# Mutating an antibody Fv against Helicobacter pylori trigger factor

The target was the FKBP-type PPIase domain of Helicobacter pylori trigger factor.

Target sequence: DDKLTIDFEGFIDNAPFEGGKAENFNLILGSKQMLEDFEKALLGMQAGEEKEFPLTFPSKYHAEHLAGKEAFFKVKLHQIQAREML

Starting Fv, numbered sequentially along each chain: VH: QVQLVQSGAEVKKPGSSVKVSCKASGGSISRDIIGWVRQAPGQGLEWVGSVNPKFDETNYARKFQGRVTITADKSSNIAYMELTSLRFEDTAVYYCARFRPVKPKIQRMTPVLYIDVWGQGTTVTVSS VL: QSALTQPPSASGSPGQSVTISCTGTYNDGELFGDVSWYQQHAGKVPKLMIFEDSKRPSGVPDRFSGSKSGNTASLTVSGLQAEDEADYYCSSTDLINDAFVFGGGTKLTVL

Computed backbone of the complex, before any changes:
Amino acid sequence: DDKLTIDFEGFIDNAPFEGGKAENFNLILGSKQMLEDFEKALLGMQAGEEKEFPLTFPSKYHAEHLAGKEAFFKVKLHQIQAREML
Amino acid sequence: QVQLVQSGAEVKKPGSSVKVSCKASGGSISRDIIGWVRQAPGQGLEWVGSVNPKFDETNYARKFQGRVTITADKSSNIAYMELTSLRFEDTAVYYCARFRPVKPKIQRMTPVLYIDVWGQGTTVTVSS
Amino acid sequence: QSALTQPPSASGSPGQSVTISCTGTYNDGELFGDVSWYQQHAGKVPKLMIFEDSKRPSGVPDRFSGSKSGNTASLTVSGLQAEDEADYYCSSTDLINDAFVFGGGTKLTVL
């Protein structure tokens, strides 16, 4: 349930694609906002860290132009905020 | 331009069922998400559910689970909504609608939808 | 009730601007997708006015504008005209429950 503030950009065949970039996006881990493999790639990152990783879109995906495609992503993690219990 | 034309008004008794049709013209609905929205008298808009004919997948609002069946017949270009075990509170105008995905973003696994075409509405009255 | 909250009413005089809000009930606005707005005159079929937070379909006057910041979307109607008197609904997709949702609606009165 941690909240990650990230920048990311994805590439297919070394070119950016529409809908594949965001800045200061708030990702809540486990919320199913993003592909599970994307979330898994961020595990272990520390604030300030940058990472590149491959990701293959599933064949059944709502963005038809991305379905089944191999991409890679560049991610920068700005901040990790743990869920606080009250 | 696609137009959605619905079947006529229905008067039903509590406990019965209604099946409303929605015929598309001016284009095929074989790849379009077709859904249903209702509006009770004096009330707001309420989503009932939808069907994606490309994958033969349905998605129903939790409140209607078990009472609604939404289908699409690609060959006739007609979508249907059947609502069973009718109650007085099911009295409403039922709209069929074409749902479109917004431009996709990878930060969302669930497609985000909007409605670009509405049918004219079908009044369903449940009375004893 | 609705996961999207709108004020039940709004009003303005001809020529003025009015803004109608639509706020998600989750603390993080990232749990709802892009917002669309619908206009419904009494007894009529709803009409799409805004989609993807801020885009206007062809035929919608540019005095209708939309924006979104955090978990709140806004529809602004500038240069109010008598025919703008209608009910306005926001909608989005609840990304957690995979459900299409409407706000409760706002009755806009032109004074």
């Amino acid at each position: 349930d941690d909240k990650l503030t990230i920048d990311f950009e994805g590439f297919i065949d070394n070119a950016p694609f529409e809908g594949g970039k965001a800045e200061n996006f708030n990702l809540i881990l486990g919320s199913k906002q993003m592909l599970e493999d994307f979330e898994k790639a961020l595990l272990g990152m520390q604030a300030g860290e940058e990472k590149e990783f491959p990701l293959t879109f599933p064949s059944k995906y709502h963005a038809e132009h991305l379905a089944g495609k191999e991409a890679f992503f560049k991610v920068k993690l700005h901040q990790i905020q743990a869920r606080e219990m009250l | 331009q696609v137009q959605l034309v619905q079947s006529g008004a229905e008067v039903k008794k509590p406990g019965s069922s209604v099946k409303v049709s929605c015929k598309a013209s001016g284009g095929s609905i074989s790849r379009d998400i077709i859904g249903w929205v209702r509006q009770a008298p004096g009330q707001g808009l309420e989503w009932v559910g939808s069907v994606n004919p490309k994958f033969d997948e349905t998605n129903y609002a939790r409140k209607f689970q078990g009472r609604v069946t939404i289908t699409a017949d690609k060959s006739s270009n007609i979508a249907y909504m059947e609502l069973t075990s009718l109650r007085f509170e099911d009295t409403a105008v039922y709209y069929c609608a074409r749902f479109r995905p917004v431009k996709p973003k990878i930060q969302r696994m669930t497609p985000v939808l909007y409605i670009d075409v509405w049918g004219q509405g079908t009044t369903v009255t449940v009375s004893s | 009730q609705s996961a999207l909250t709108q004020p039940p009413s709004a009003s303005g005089s001809p020529g003025q601007s009015v803004t109608i809000s639509c706020t998600g009930t989750y603390n993080d606005g990232e749990l709802f997708g892009d917002v669309s707005w619908y206009q419904q005159h009494a007894g009529k079929v709803p009409k799409l006015m805004i989609f993807e937070d801020s885009k206007r379909p062809s035929g919608v006057p540019d005095r209708f504008s939309g924006s979104k910041s955090g978990n709140t979307a806004s529809l602004t109607v500038s240069g109010l005209q008598a025919e703008d008197e209608a009910d306005y609904y926001c909608s989005s997709t609840d990304l957690i429950n995979d459900a299409f949702v409407f706000g409760g609606g706002t009755k806009l009165t032109v004074l």

All structures and binding outcomes here were computed, and none was measured.

## Heavy-chain loops and light CDR1

The first variant combined heavy I106W and P111N. Heavy I106 had rested against target F8 and M34, and heavy P111 against target H62. Introducing the pair lowered predicted affinity, so the starting Fv remained the working design. No reliable pose emerged to explain why.

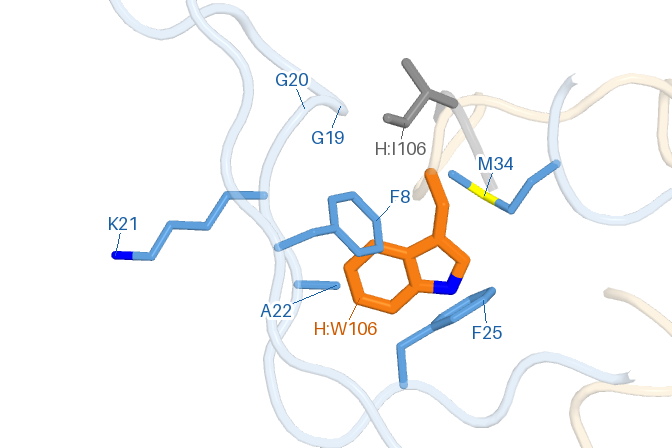
Heavy I106W near target F8, F25 and M34, with the old side chain gray, the new one orange and target residues blue. Each close-up shows one of several predicted models, with close polar atoms joined by dashes; only those that persist from model to model count as bonds in the text.

Light D28Y and L31Y replaced a salt bridge partner of target K3 and a leucine touching target I28 and Q33. The takeaway: predicted binding held steady, and neither was kept. Light Y28 found no lasting contact, while light Y31 still touched target I28, suggesting the bridge was dispensable.

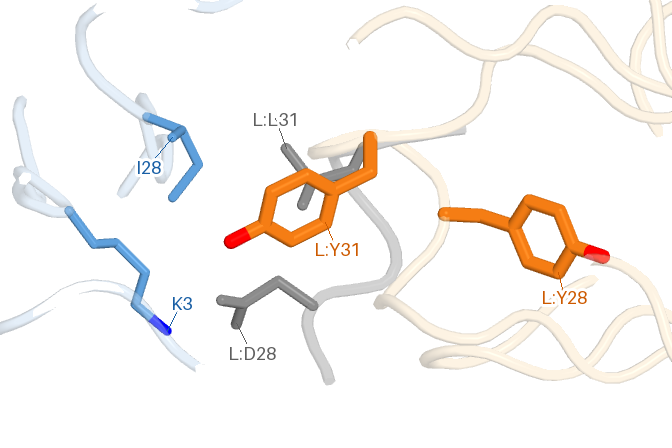
Light D28Y and L31Y near target K3 and I28, with the old binder overlaid on the new pose.

Heavy F55Y and R108Y changed a ring against target K60 and an arginine whose backbone hydrogen-bonded to target H62. The flag: probably no change in modelled affinity, so neither was adopted. In a shifted pose, heavy Y108 entered a pocket including target F8, M34, F57 and F73, and heavy Y55 bonded to target Y61's backbone. Heavy K103 lost its salt bridge to target E18, perhaps offsetting those gains.

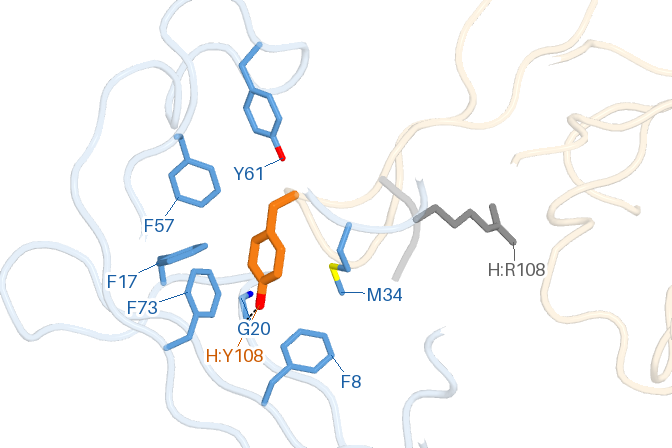
Heavy R108Y among target F8, M34, F57 and F73, with the old binder overlaid on the new pose.

## Around target Q33 and E18

Heavy T110Q and light L95F altered residues with no persistent target contact. Introducing them raised predicted affinity, and both entered the working design. Light F95 lay against target Q33, while heavy Q110 only grazed target H62. The ring's longer reach may have helped, though neither mutation was tested alone.

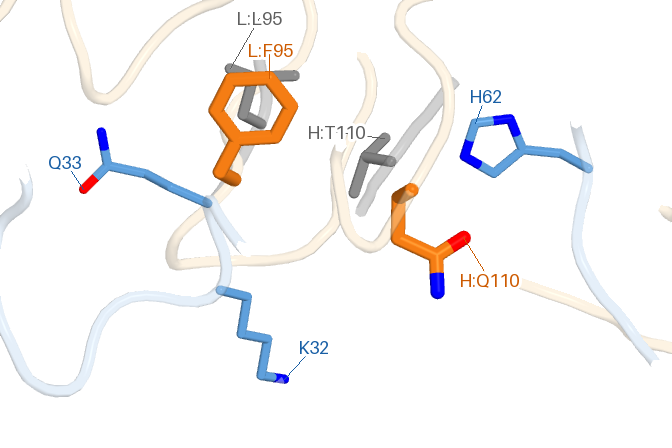
Light L95F and heavy T110Q near target K32, Q33 and H62.

Heavy I106P and light F95L replaced an isoleucine against target F8, A22, F25 and M34 and the ring on target Q33. The takeaway: predicted binding deteriorated sharply, and both were dropped. Light L95 still reached target Q33, but heavy P106 moved to target F17, G19 and L66. Leaving its former hydrophobic patch plausibly contributed.

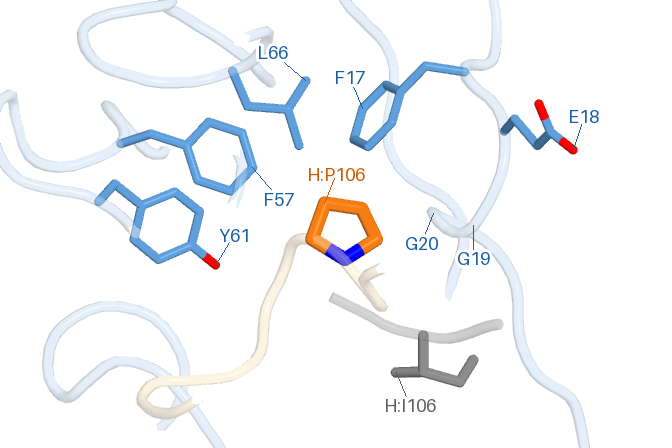
Heavy I106P near target F17, G19 and L66, with the old binder overlaid on the new pose.

Heavy F55Y, beside target K60, was next paired with heavy M109L. The methionine had touched target L35 and shared a backbone hydrogen bond with target Q33. The flag: a predicted affinity gain, so both were carried forward. Heavy L109 kept that bond and met target K32, while heavy Y55 bonded to target Y61's backbone. Either the new packing or the added hydroxyl could have helped.

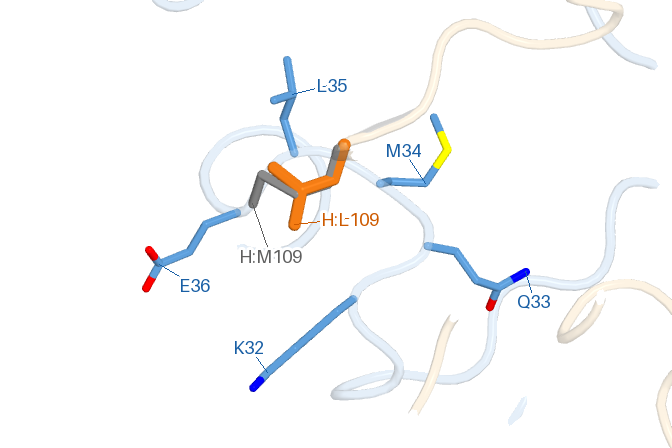
Heavy M109L beside target K32, Q33 and L35.

Heavy Q107L came with light F32Y, at a position without stable contact. The glutamine had touched target F17, G19 and L66 and hydrogen-bonded to target Y61 and the E18 and G19 backbones. Introducing these mutations lowered computed affinity, and they were set aside. Heavy L107 kept the packing but only the bond to target G19, and heavy I106 left target F8 and M34. Those losses apparently went uncompensated.

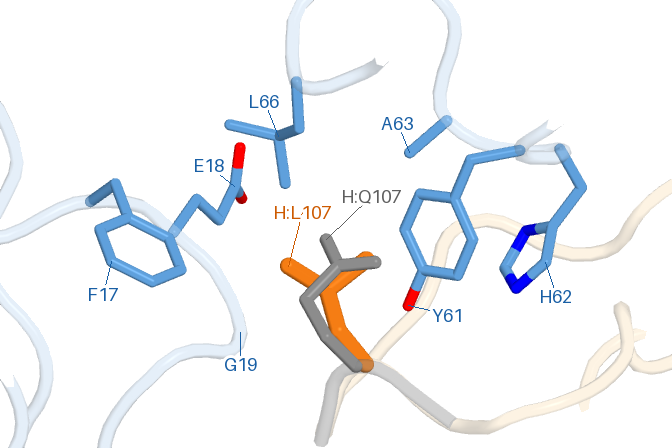
Heavy Q107L near target E18, G19, Y61 and L66.

Heavy K103R and P104A changed a lysine salt-bridged to target E18 and a proline brushing target E18 and G19. The takeaway: modelled binding deteriorated, and neither was retained. Local contacts survived, but heavy I106 lost target F8, and heavy Q107 lost target F17 and Y61. Proline's rigidity may have been positioning the loop.

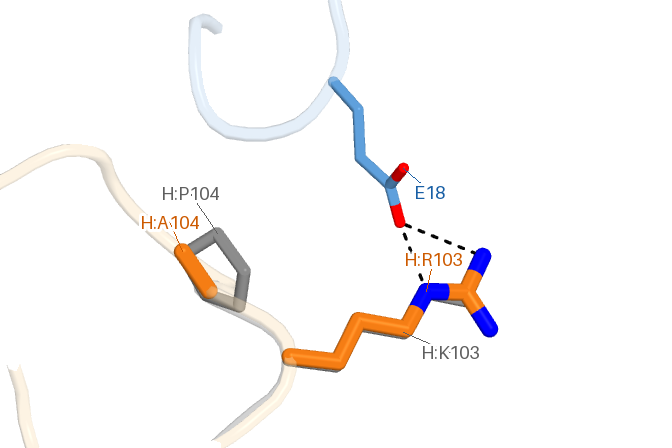
Heavy K103R and P104A beside target E18.

Heavy Q110E and light F95E replaced residues skimming target H62 and target S31 to Q33, respectively. The flag: a large predicted affinity loss, leaving the working design unchanged. Both glutamates approached target K32 without forming a salt bridge, although light E95 gained a backbone bond there. Partly shielding unpaired charges from water was a plausible cost.

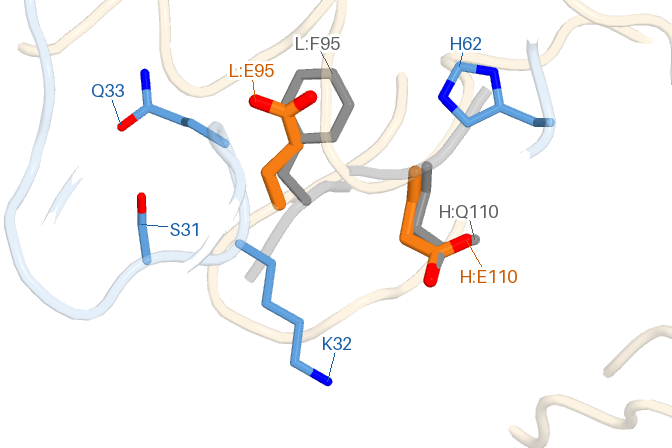
Light F95E and heavy Q110E near target K32, Q33 and H62.

## The aromatic pocket and its surroundings

The next variant combined heavy Y55F, R100Q, Q107L and R108L. Heavy Y55 had bonded to target Y61, heavy Q107 to target E18, G19 and Y61, and heavy R108's backbone to target Y61 and H62; heavy R100 had no regular partner. Introducing all four raised predicted affinity, giving a new working design.

The pose shifted, seating heavy L108 among target F8, M34, F38, F57 and F73, and heavy L107 against target G19, A63 and L66. Burying leucine in that nonpolar pocket probably outweighed the lost bond at heavy 55 and salt bridges to target E18 and E64, though no mutation was isolated. The shift might also explain why heavy Q107L was now accommodated.

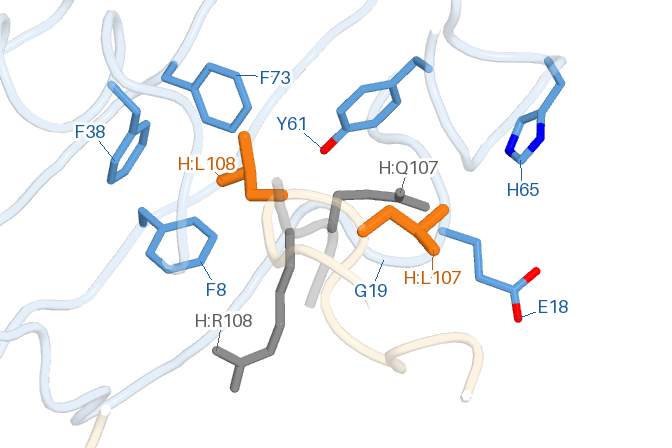
Heavy Q107L and R108L near target F8, G19, F38, Y61 and F73.

Light L31R and I96Y changed a leucine now without steady contact and an isoleucine against target S31. The takeaway: expected binding held steady, and neither was kept. Light R31 stayed unengaged, while light Y96 touched target G30 and made a backbone bond with target S31. These contacts seemed to add little.

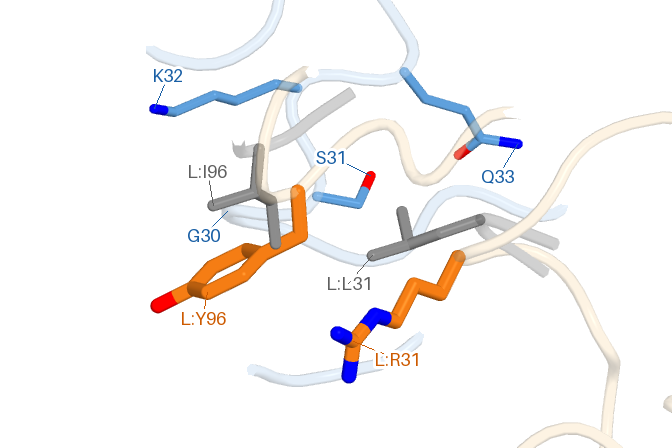
Light I96Y and L31R with target G30, S31 and K32.

Heavy L108F altered the pocket leucine, and light D28I an aspartate grazing target R83. The flag: a large loss of computed affinity, so both were discarded. Heavy F108 still occupied the pocket and light I28 brushed target K3, but heavy P104 lost target H62 and heavy L107 its bond to target Y61. The bulkier ring may have disturbed its neighbours, though the contacts did not clearly explain so large a drop.

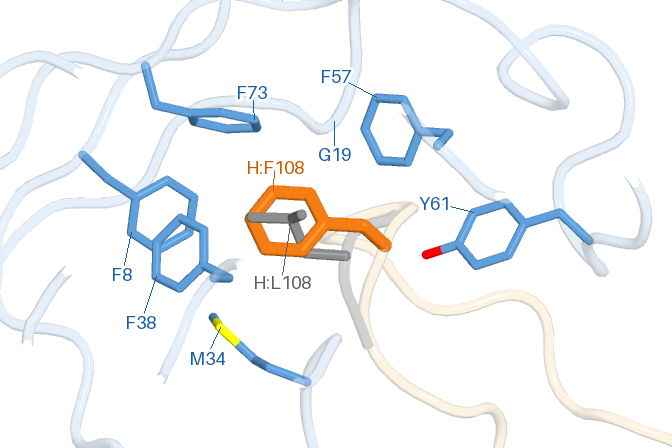
Heavy L108F among target F8, F38, F57 and F73.

Heavy P104A and L108A trimmed the proline on target H62 and the pocket leucine. Introducing the alanines greatly lowered predicted affinity, and neither was adopted. The pose shifted, heavy A104 disengaged, and heavy A108 lay against target Q33. Alanine was probably too short to fill the pocket.

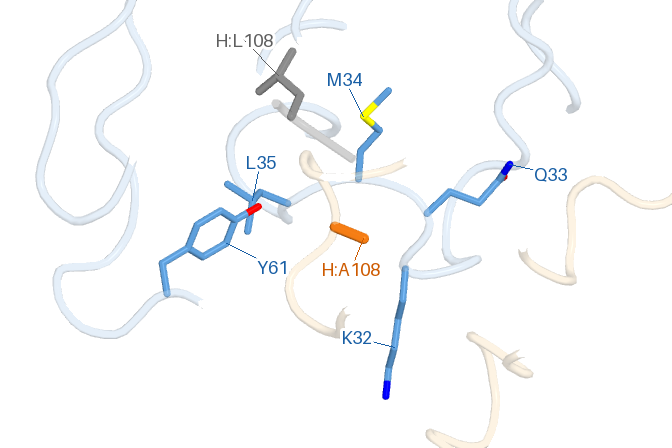
Heavy L108A near target Q33, M34 and Y61, with the old binder overlaid on the new pose.

Heavy L108T and light Y26T replaced the pocket leucine and a tyrosine against target R83 and M85. The takeaway: modelled binding deteriorated steeply, and the working design stood. In a shifted pose, heavy T108 hydrogen-bonded to target H62 without filling the pocket, and light T26 lost contact. Either loss of packing could have mattered.

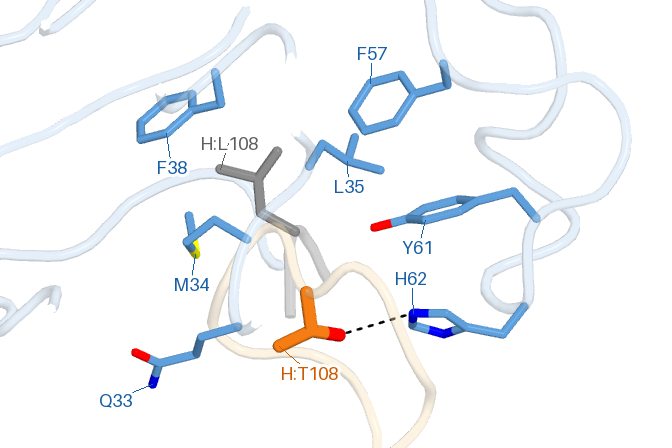
Heavy L108T near target F38, F57, Y61 and H62.

## The pocket rim and the target's C-terminal tail

Heavy I106H and light Y26R changed residues touching target F8, A22 and F25, and target R83 and M85, respectively. The flag: little apparent effect on predicted affinity, so neither was retained. Heavy H106 preserved the packing and bonded to target K21's backbone. Light R26 still touched target R83, where repulsion between like charges may have cancelled any benefit.

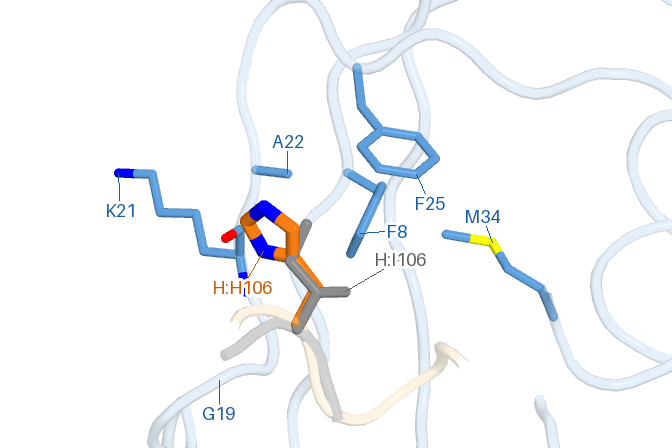
Heavy I106H near target F8, K21, A22 and F25.

Heavy P111E and light Y26S replaced a proline on target H62 and the tyrosine on target R83 and M85. Introducing them greatly lowered computed affinity, and both were dropped. Heavy E111 still met target H62, but light S26 disengaged and the pose shifted. A looser loop or the lost tail contact could have been responsible.

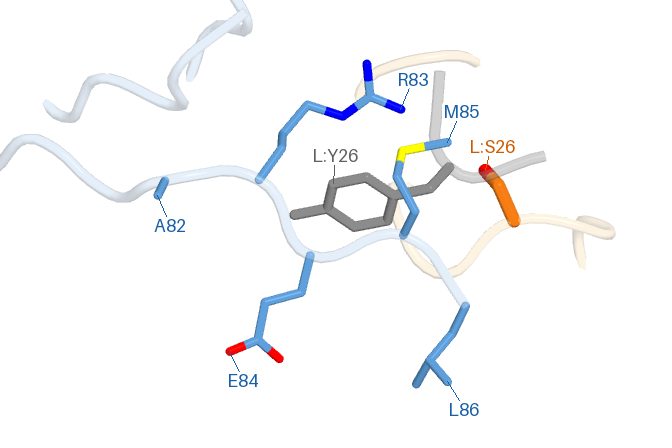
Light Y26S near target R83 and M85.

Heavy L107S and L109N replaced leucines against target G19, A63 and L66, and target F25, Q33 and M34, respectively. The takeaway: predicted binding deteriorated severely, and neither was kept. The new side chains bonded to the backbone of target G19 and K32, but the packing rearranged and heavy L108 lost target F8. Hydrogen bonds apparently could not replace the nonpolar bulk.

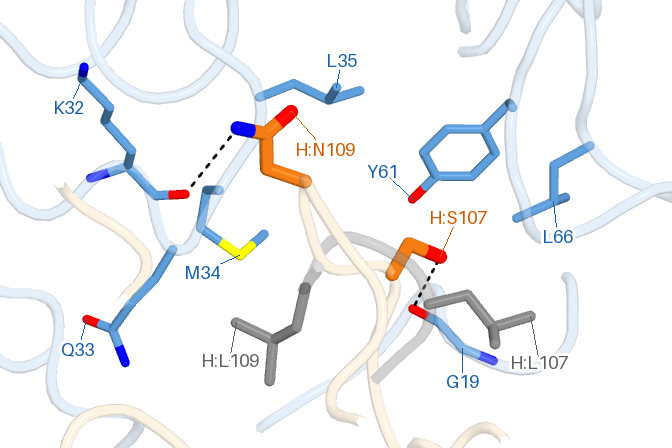
Heavy L107S and L109N near target G19, K32, M34 and L66.

Heavy L107R changed the leucine against target G19, A63 and L66, and light G29P a glycine without lasting contact. The flag: essentially unchanged predicted affinity, so the working design stayed. Heavy R107 reproduced leucine's contacts, and light P29 remained unengaged. Arginine's aliphatic stem probably stood in for leucine.

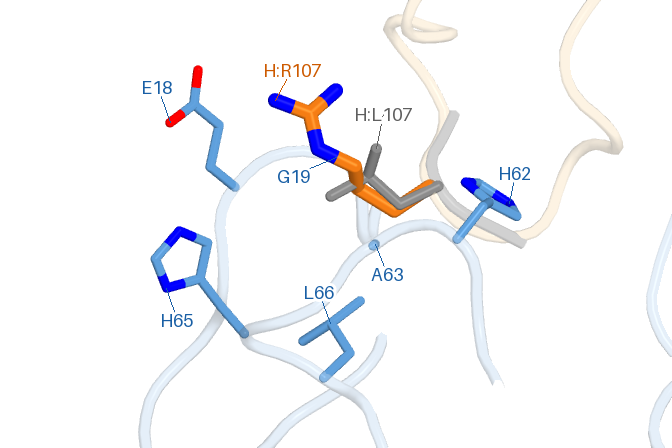
Heavy L107R near target G19, A63 and L66.

## The whole interface

The best design carried heavy R100Q, Q107L, R108L, M109L and T110Q with light L95F. Its interface was confidently modelled, and it was predicted to bind far better than the starting Fv.

Final sequence: VH: QVQLVQSGAEVKKPGSSVKVSCKASGGSISRDIIGWVRQAPGQGLEWVGSVNPKFDETNYARKFQGRVTITADKSSNIAYMELTSLRFEDTAVYYCARFQPVKPKILLLQPVLYIDVWGQGTTVTVSS VL: QSALTQPPSASGSPGQSVTISCTGTYNDGELFGDVSWYQQHAGKVPKLMIFEDSKRPSGVPDRFSGSKSGNTASLTVSGLQAEDEADYYCSSTDFINDAFVFGGGTKLTVL

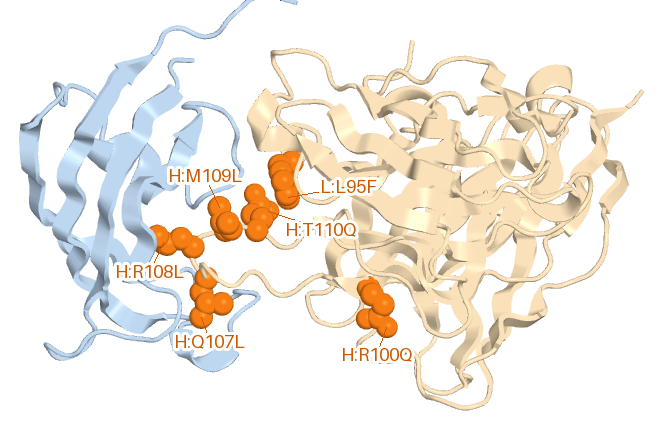
The final complex, with the target pale blue, the binder pale orange and mutated side chains as orange spheres.

Because mutations came in groups, preferences at single positions remained inferences. The predictions favored a hydrophobic heavy CDR3 tip, with leucine at heavy 108 filling the pocket of target F8, M34, F38, F57 and F73. Around it, they favored isoleucine or histidine at heavy 106, leucine or arginine at heavy 107, and leucine at heavy 109, with the loop's backbone bonded to target G19, Q33, Y61 and H62. Support appeared to come from heavy P104 and P111 on target H62, light F95 on target K32 and Q33, and a side chain at light 26 long enough to reach target R83.

The predictions disfavored variants with alanine, threonine or phenylalanine at heavy 108, tryptophan or proline at heavy 106, or either loop proline replaced. They also went against small polar residues at heavy 107, heavy 109 and light 26, and paired glutamates at heavy 110 and light 95. Overall, they favored well-fitted nonpolar packing over peripheral salt bridges.